# Fitting a helical minibinder to an Actinomycetes endoribonuclease

How does a small protein grip a surface that offers a modest nonpolar patch among many charged and polar groups? Nonpolar surface rewards being covered, while a polar group taken out of water needs a replacement partner at a suitable distance and angle. This site on an endoribonuclease from Actinomycetes poses both problems to a 66-residue minibinder. Every structure and outcome here is computed, with nothing measured at the bench.

Target sequence: MTNLAPASPAEARHPYSPVRSTEAGLVYISGQLGIVDGKVVDGGIVHETRQALANVRSKLASAGLELRHLVKITVYLASMDDRNAMDAIYQETLPEPLPARTCIAVAELPYKARVEFDAIAARD

Starting binder: GLPDNPEEQAAWDTYQEMSGNLAKMEEKVATGEDASPAAKARIARRRQSRDNFLGDFLRQRRERAQ

Structure prediction before any mutation:
């Protein structure tokens, strides 16, 4: 059984794949924002982080994987002032052992979001 | 309560959740259920994270009140 989900016309409009697997079992997930139905969630960095990680979990599930399969995360923040709050949710959400990580601040994120997660997972 | 807006309410709820989860982890160490060096290190890291979170929350709240 291949790890395929039916592509929708809406998904085909994006110039990227939401999830891409390699033959070696690496799974690459496009950056995830704290968005529901195309809108950034209310509640600031705490709710955005919680939702963005939920969206990572959803993309992992489409590939048959779980948060424990994450091996690398890159965190993009709109401001380092949000790092402690992001880390609070991150540590409560992710299982041990934690993935390798890069965390940087950027000039701007899509939709004026405060956080974005770029993730790589590995199959068992 | 203390929080005046959705972002402050979310932060306050998070602080309370972190404190509750820490209490559960600390109880497991106290009873011997999970007293490994790794468990104790994890508690220390999470306690520091919670303290940092609270510090940021109180600072930001003070700055908004000015």
């Amino acid at each position: 059984m291949t790890n395929l989900a039916p592509a929708s016309p809406a998904e085909a409009r994006h110039p990227y794949s939401p999830v891409r697997s390699t033959e070696a079992g690496l799974v690459y997930i496009s950056g995830q924002l704290g968005i529901v139905d195309g809108k950034v969630v209310d509640g600031g960095i705490v709710h955005e982080t919680r939702q963005a990680l939920a969206n990572v979990r959803s993309k992992l599930a489409s590939a048959g994987l779980e948060l424990r399969h994450l091996v690398k995360i890159t965190v993009y923040l709109a401001s380092m002032d949000d790092r402690n709050a992001m880390d609070a949710i991150y540590q409560e959400t992710l299982p041990e052992p934690l993935p390798a990580r890069t965390c940087i601040a950027v000039a701007e994120l899509p939709y004026k979001a405060r956080v974005e997660f770029d993730a790589i997972a590995a199959r068992d | 309560g203390l929080p005046d807006n959705p972002e402050e309410q979310a932060a306050w709820d998070t602080y309370q959740e972190m404190s509750g989860n820490l209490a559960k982890m600390e109880e497991k160490v106290a009873t011997g259920e999970d007293a490994s060096p790794a468990a104790k290190a994890r508690i220390a890291r999470r306690r520091q994270s919670r303290d940092n979170f609270l510090g940021d929350f109180l600072r930001q709240r003070r700055e908004r009140a000015q």

The target's helices supply nonpolar Val46, Ala85, Ala88 and Ile89, along with polar Arg50, Asn84, Gln91 and Glu92. Its loops add Asp42, Gly43, Gly44, Glu96 and Arg114. The binder lays two helices against this surface, and each trial makes one mutation in the best design so far.

## Trial 1: p.Arg45Lys

Arg45, on the binder's second helix, hydrogen bonds to target Gln91 and forms a salt bridge with target Glu96. What happens when lysine supplies the positive charge?

Prediction: The variant ranks far worse, and its position on the target is uncertain. Charge alone appears insufficient, perhaps because arginine's broad guanidinium group serves two partners more readily than lysine's single amine. Arg45 stays.

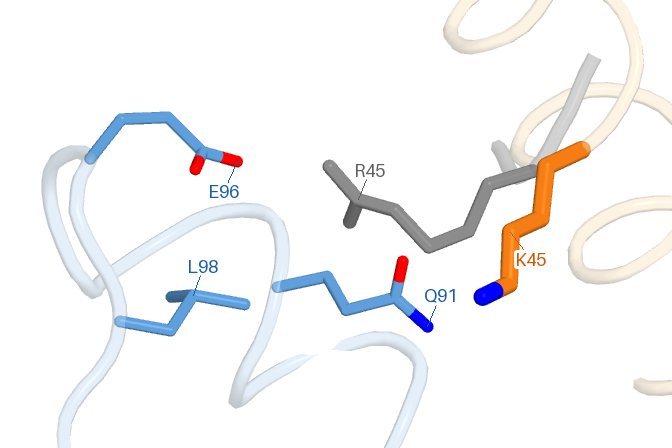
The p.Arg45Lys variant is overlaid on the earlier pose, with the old side chain gray, the new one orange, and target Gln91, Glu96 and Leu98 blue. Only one of the repeated predictions is pictured each time, with dashes for its possible hydrogen bonds; the text follows the consensus of the predictions, so the two can differ.

## Trial 2: p.Glu17Lys

On the binder's first helix, Glu17 only grazes target Arg50. How does the design respond to reversing its charge?

Prediction: Predicted affinity is much lower, with no dependable bound arrangement. A likely cause is repulsion between the lysine and target Arg50, since charges interact even without close contact. Glu17 is retained.

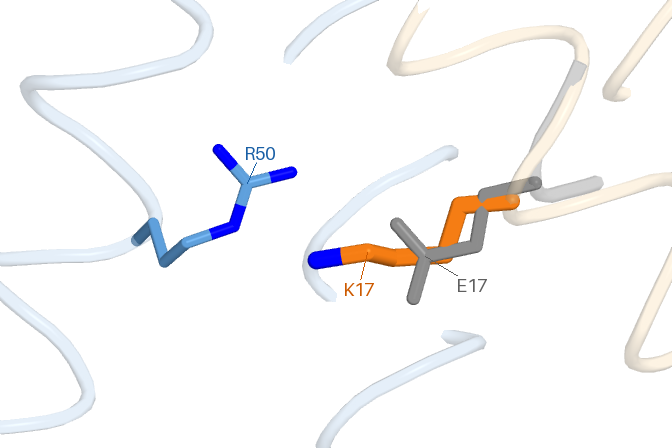
An overlay on the earlier pose shows p.Glu17Lys beside target Arg50.

## Trial 3: p.Glu7Ser

Binder Glu7, early in the first helix, rests against target Gly43 and Gly44 and pairs with target Arg114. What does a small, neutral hydroxyl side chain do here?

Prediction: Serine ranks worse and is dropped. The complex cannot be modelled reliably, but serine plausibly lacks both the reach and the charge to engage that arginine.

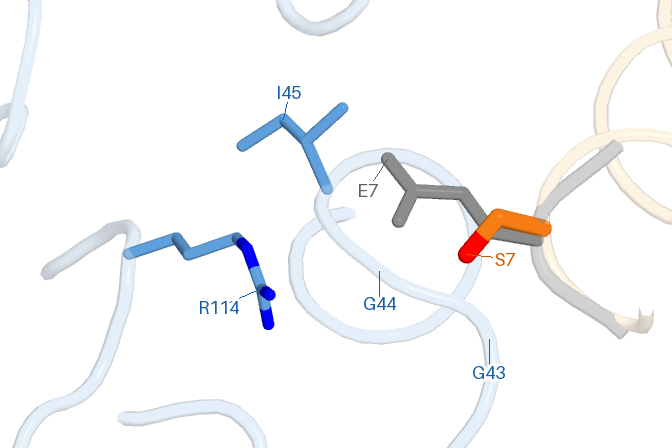
The p.Glu7Ser site is shown with target Gly43, Gly44, Ile45 and Arg114.

## Trial 4: p.Pro6Lys

One position earlier, binder Pro6 makes only glancing contact with target Gly43. What follows when its rigid ring becomes a long, positive side chain?

Prediction: Predicted affinity is higher, making this the best design so far. Lys6 lies against target Asp42 and forms a salt bridge with it. That added charge pair probably explains the gain, though removing proline may also affect the backbone.

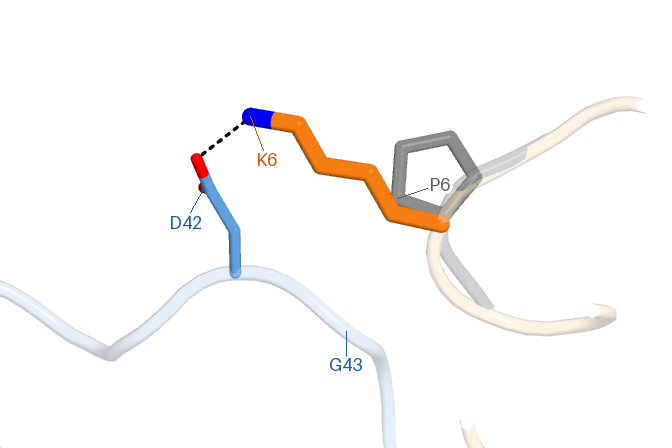
Target Asp42 and Gly43 appear next to p.Pro6Lys.

## Trial 5: p.Arg46His

Arg46 on the binder's second helix leans on target Gln91 and Glu92, forming a salt bridge with the latter. How does histidine compare?

Prediction: It ranks far worse, and no clear binding mode emerges. Histidine is shorter and mostly uncharged at neutral pH, so it probably reproduces neither the packing nor the attraction. Arg46 remains.

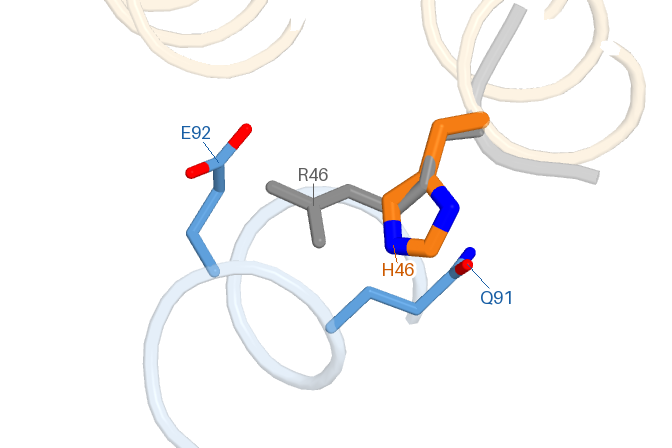
Superimposed on the earlier pose, p.Arg46His is shown with target Gln91 and Glu92.

## Trial 6: p.Asp56Glu

Further along the second helix, binder Asp56 touches target Asn84 and hydrogen bonds to it. What is the effect of one extra methylene group with the same charge?

Prediction: Predicted affinity is lower, so aspartate stays. The variant's placement is unresolved. One reading is that the hydrogen bond depends on a spacing that the longer, more flexible glutamate holds poorly.

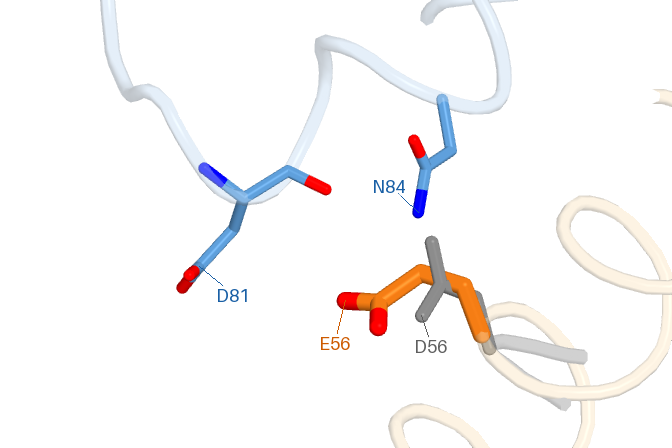
The p.Asp56Glu mutation is drawn with target Asp81 and Asn84.

## Trial 7: p.Glu17Asn

In the best design so far, which carries Lys6, binder Glu17 forms a salt bridge with target Arg50. How does a shorter, neutral amide fare?

Prediction: Asparagine ranks far worse, gives no trustworthy complex and is set aside. Repulsion cannot account for both this result and the lysine one, so the negative charge itself seems valuable.

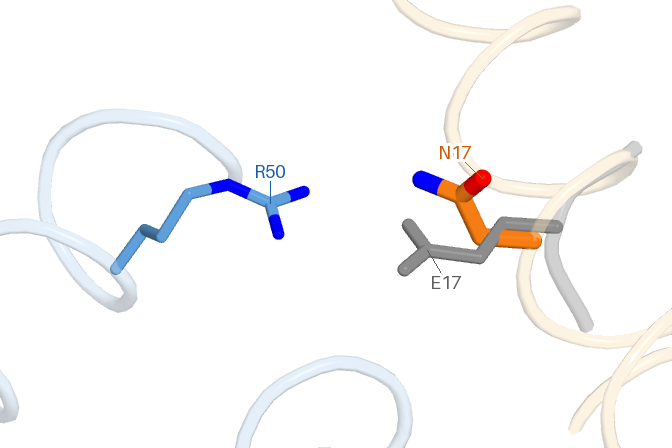
Target Arg50 is shown with p.Glu17Asn, overlaid on the earlier pose.

## Trial 8: p.Glu7Ala

Binder Glu7 still lies along target Gly43 and Gly44 and bridges to target Arg114. Alanine favors helices and has just a methyl side chain. Where does it rank?

Prediction: It ranks worse and is not kept. Ala7 scarcely reaches the two glycines, and the salt bridge is gone. Any benefit to the helix apparently falls short of repaying those losses.

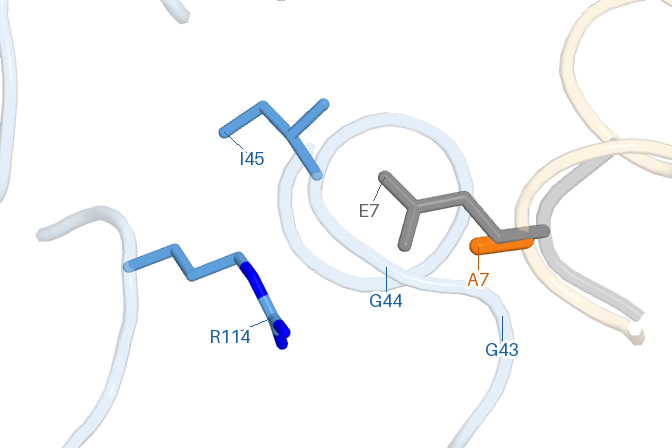
This view of p.Glu7Ala includes target Gly43, Gly44, Ile45 and Arg114.

## Trial 9: p.Arg42Tyr

Arg42, on the binder's second helix, sits against target Glu96 and makes a salt bridge with it. What comes of exchanging it for a neutral aromatic residue?

Prediction: The variant ranks better, and Tyr42 joins Lys6 in the best design so far. Tyrosine keeps the contact with target Glu96 without the salt bridge. The contacts do not explain the gain, although binder Arg45 also pairs with that glutamate and may make a second positive charge dispensable.

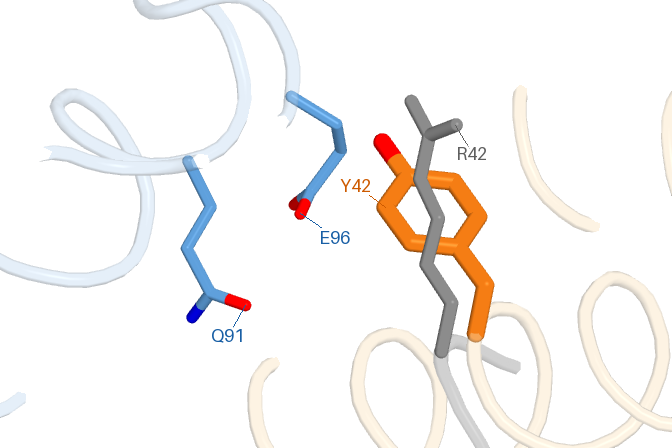
Target Gln91 and Glu96 are drawn alongside p.Arg42Tyr.

## Trial 10: p.Glu7Gln

Binder Glu7 both covers target Gly43 and Gly44 and pairs with target Arg114. What happens with glutamine, which has nearly the same shape and is neutral?

Prediction: Predicted affinity is lower, and glutamate is retained. Gln7 still covers both glycines but makes no salt bridge. Because shape and packing survive, this comparison points to the charge as the useful feature.

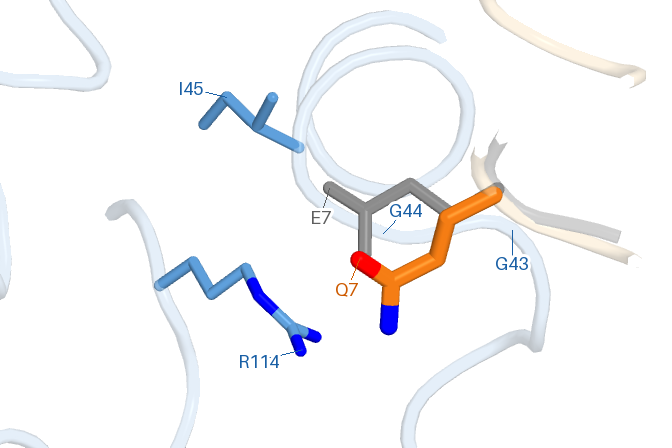
The p.Glu7Gln mutation appears with target Gly43, Gly44, Ile45 and Arg114.

## Trial 11: p.Glu7Leu

Leucine puts a branched hydrocarbon where binder Glu7 meets the target's glycine pair and Arg114. How does this loop region respond to a nonpolar partner of that size?

Prediction: Leucine ranks far worse and is discarded, with no settled position for the binder. Like the other replacements here it removes the charge, and its bulk may also sit poorly against polar backbone and arginine.

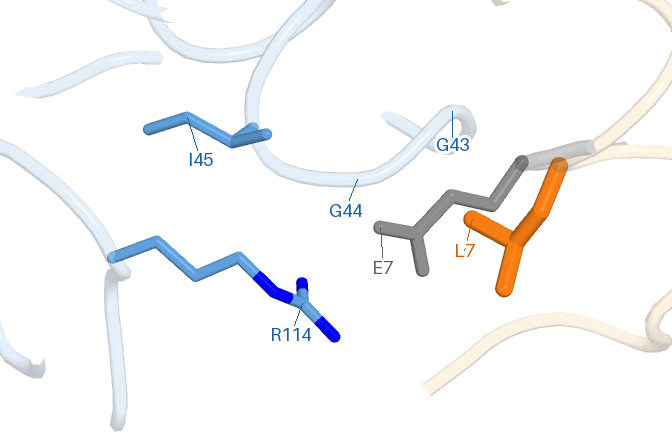
Target Gly43, Gly44, Ile45 and Arg114 are shown around p.Glu7Leu.

## Trial 12: p.Arg46Tyr

In the best design so far, binder Arg46 rests on target Gln91 and Glu92, with no salt bridge modelled. What does tyrosine do in place of this arginine?

Prediction: Expected affinity is much lower, and the bound geometry is unclear, so Arg46 stays. A rigid ring may fit badly where a flexible, positive chain lies beside an acid. The exchange favored at binder position 42 does not transfer one helical turn along.

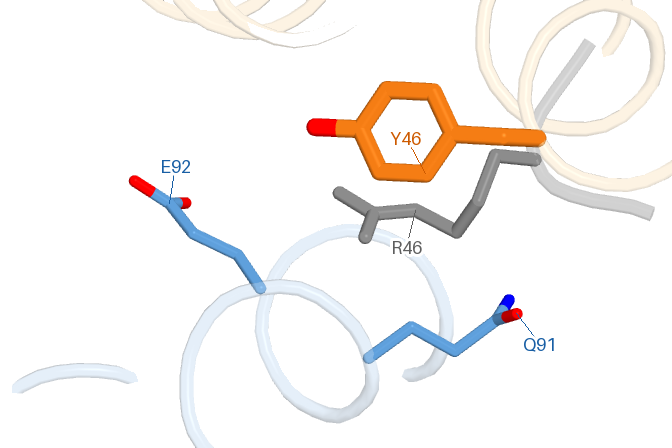
Laid over the earlier pose, p.Arg46Tyr appears with target Gln91 and Glu92.

## Trial 13: p.Phe53Arg

Phe53, on the binder's second helix, nestles against target Val46, Ala85 and Ala88. How does another large side chain, arginine, compare?

Prediction: Arginine ranks far worse, yields no convincing complex and is rejected. These target side chains are all nonpolar, so the mutation probably sacrifices hydrophobic packing while bringing a charge into a spot ill suited to it.

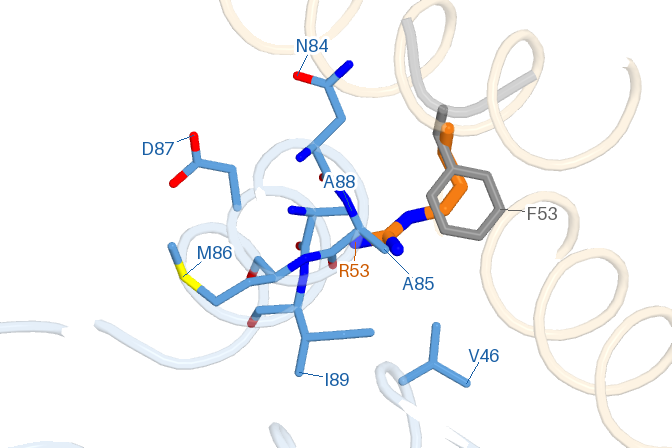
An overlay on the earlier pose shows p.Phe53Arg with target Val46 and Asn84 through Ile89.

## Trial 14: p.Arg45Thr

Binder Arg45 continues to hydrogen bond with target Gln91 and pair with target Glu96. Threonine is compact and can also form hydrogen bonds. What is the result?

Prediction: Predicted affinity is far lower, and arginine is kept. Thr45 has no consistent contact with the target. Binder Tyr42 also loses target Glu96, and binder Arg46 loses its packing against target Gln91, suggesting that Arg45 helps seat this whole stretch of helix.

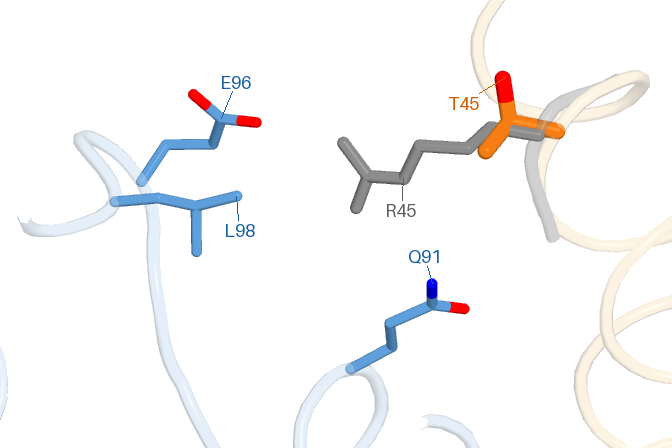
The p.Arg45Thr site is drawn with target Gln91, Glu96 and Leu98.

## Trial 15: p.Arg46Leu

Binder Arg46 lies across target Gln91 and Glu92. How does leucine, a nonpolar residue at home in helices, serve in that role?

Prediction: The design ranks far worse and cannot be placed reliably, so the mutation is dropped. With histidine, tyrosine and leucine all disfavored, this position seems to need arginine's length, charge or hydrogen bonding, though the trials do not separate them.

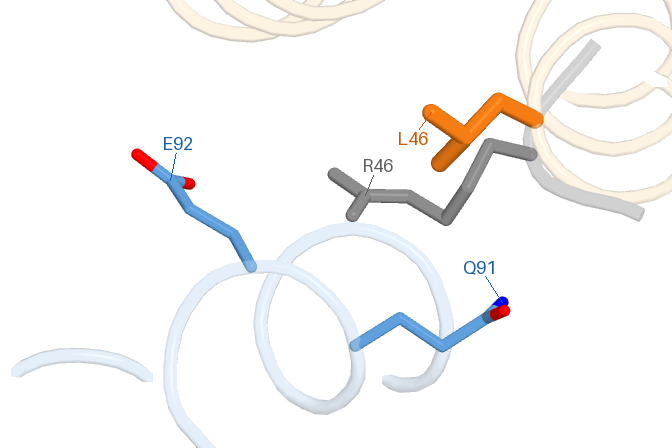
Target Gln91 and Glu92 accompany p.Arg46Leu, superimposed on the earlier pose.

## Trial 16: p.Thr14Phe

Thr14, on the binder's first helix, lightly brushes target Val46, Arg50 and Ile89. What happens when a bulky aromatic ring enters this space?

Prediction: Predicted affinity is much higher, and Phe14 is carried forward with Lys6 and Tyr42. The ring presses against target Val46, Ala88, Ile89 and Glu92. It probably fills room that threonine leaves open, burying more of the nonpolar patch that binder Phe53 already contacts.

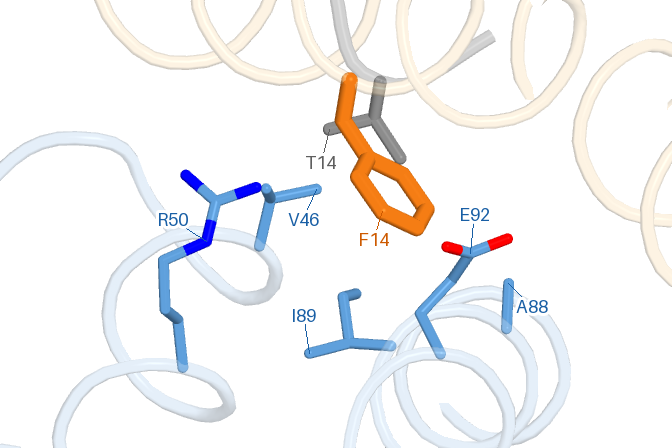
The p.Thr14Phe mutation is shown among target Val46, Arg50, Ala88, Ile89 and Glu92.

## Trial 17: p.Ala11Pro

Ala11, within the binder's first helix, has only marginal contact with target Val46. What does proline change?

Prediction: The variant ranks worse, so alanine stays. Pro11 likewise just skims that valine, but binder Lys6 loses its packing and salt bridge with target Asp42, and binder Glu7 no longer rests on target Gly43. Binder Arg46 gains a hydrogen bond to the backbone of target Gln91, apparently too little to compensate. Proline lacks a backbone amide hydrogen and may distort the helix, shifting its beginning away from the target loop.

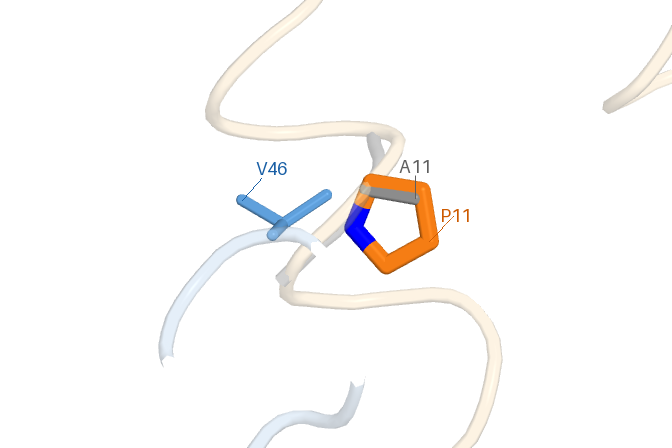
Target Val46 is drawn beside p.Ala11Pro.

## The design with p.Pro6Lys + p.Thr14Phe + p.Arg42Tyr

The best design overall carries these three mutations. It ranks far better than the starting binder, and its interface is predicted with confidence.

Final binder: GLPDNKEEQAAWDFYQEMSGNLAKMEEKVATGEDASPAAKAYIARRRQSRDNFLGDFLRQRRERAQ

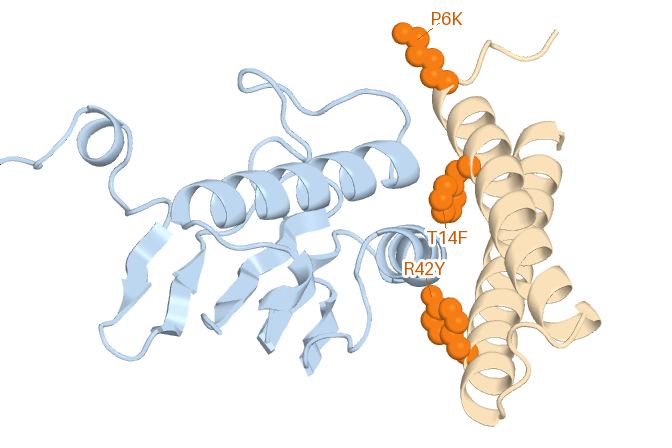
The whole final complex shows the target in pale blue, the binder in pale orange, and the side chains from p.Pro6Lys + p.Thr14Phe + p.Arg42Tyr as orange spheres.

## What does this target want from a binder?

The predictions favor large nonpolar side chains over target Val46, Ala85, Ala88 and Ile89, supplied here by phenylalanines at binder positions 14 and 53. Around that patch they favor matched charges on the first helix: binder Lys6 for target Asp42, binder Glu7 for target Arg114, and binder Glu17 for target Arg50.

On the second helix, they favor arginines at binder positions 45 and 46, facing target Gln91, Glu92 and Glu96, and a short aspartate at position 56 for target Asn84. At binder position 42, tyrosine is preferred to arginine, so not every salt bridge needs preserving. Binder Ala10, Met18, Asn21, Ser49 and Asn52 also contact the target, but their preferences are untested.

The predictions argue against putting a charge on the nonpolar patch, removing the acids at binder positions 7 and 17, replacing the paired arginines, or placing proline well inside the first helix. Even lysine for Arg45 and glutamate for Asp56 lower the binder's predicted affinity, so a side chain should be chosen for its reach and shape as well as its charge.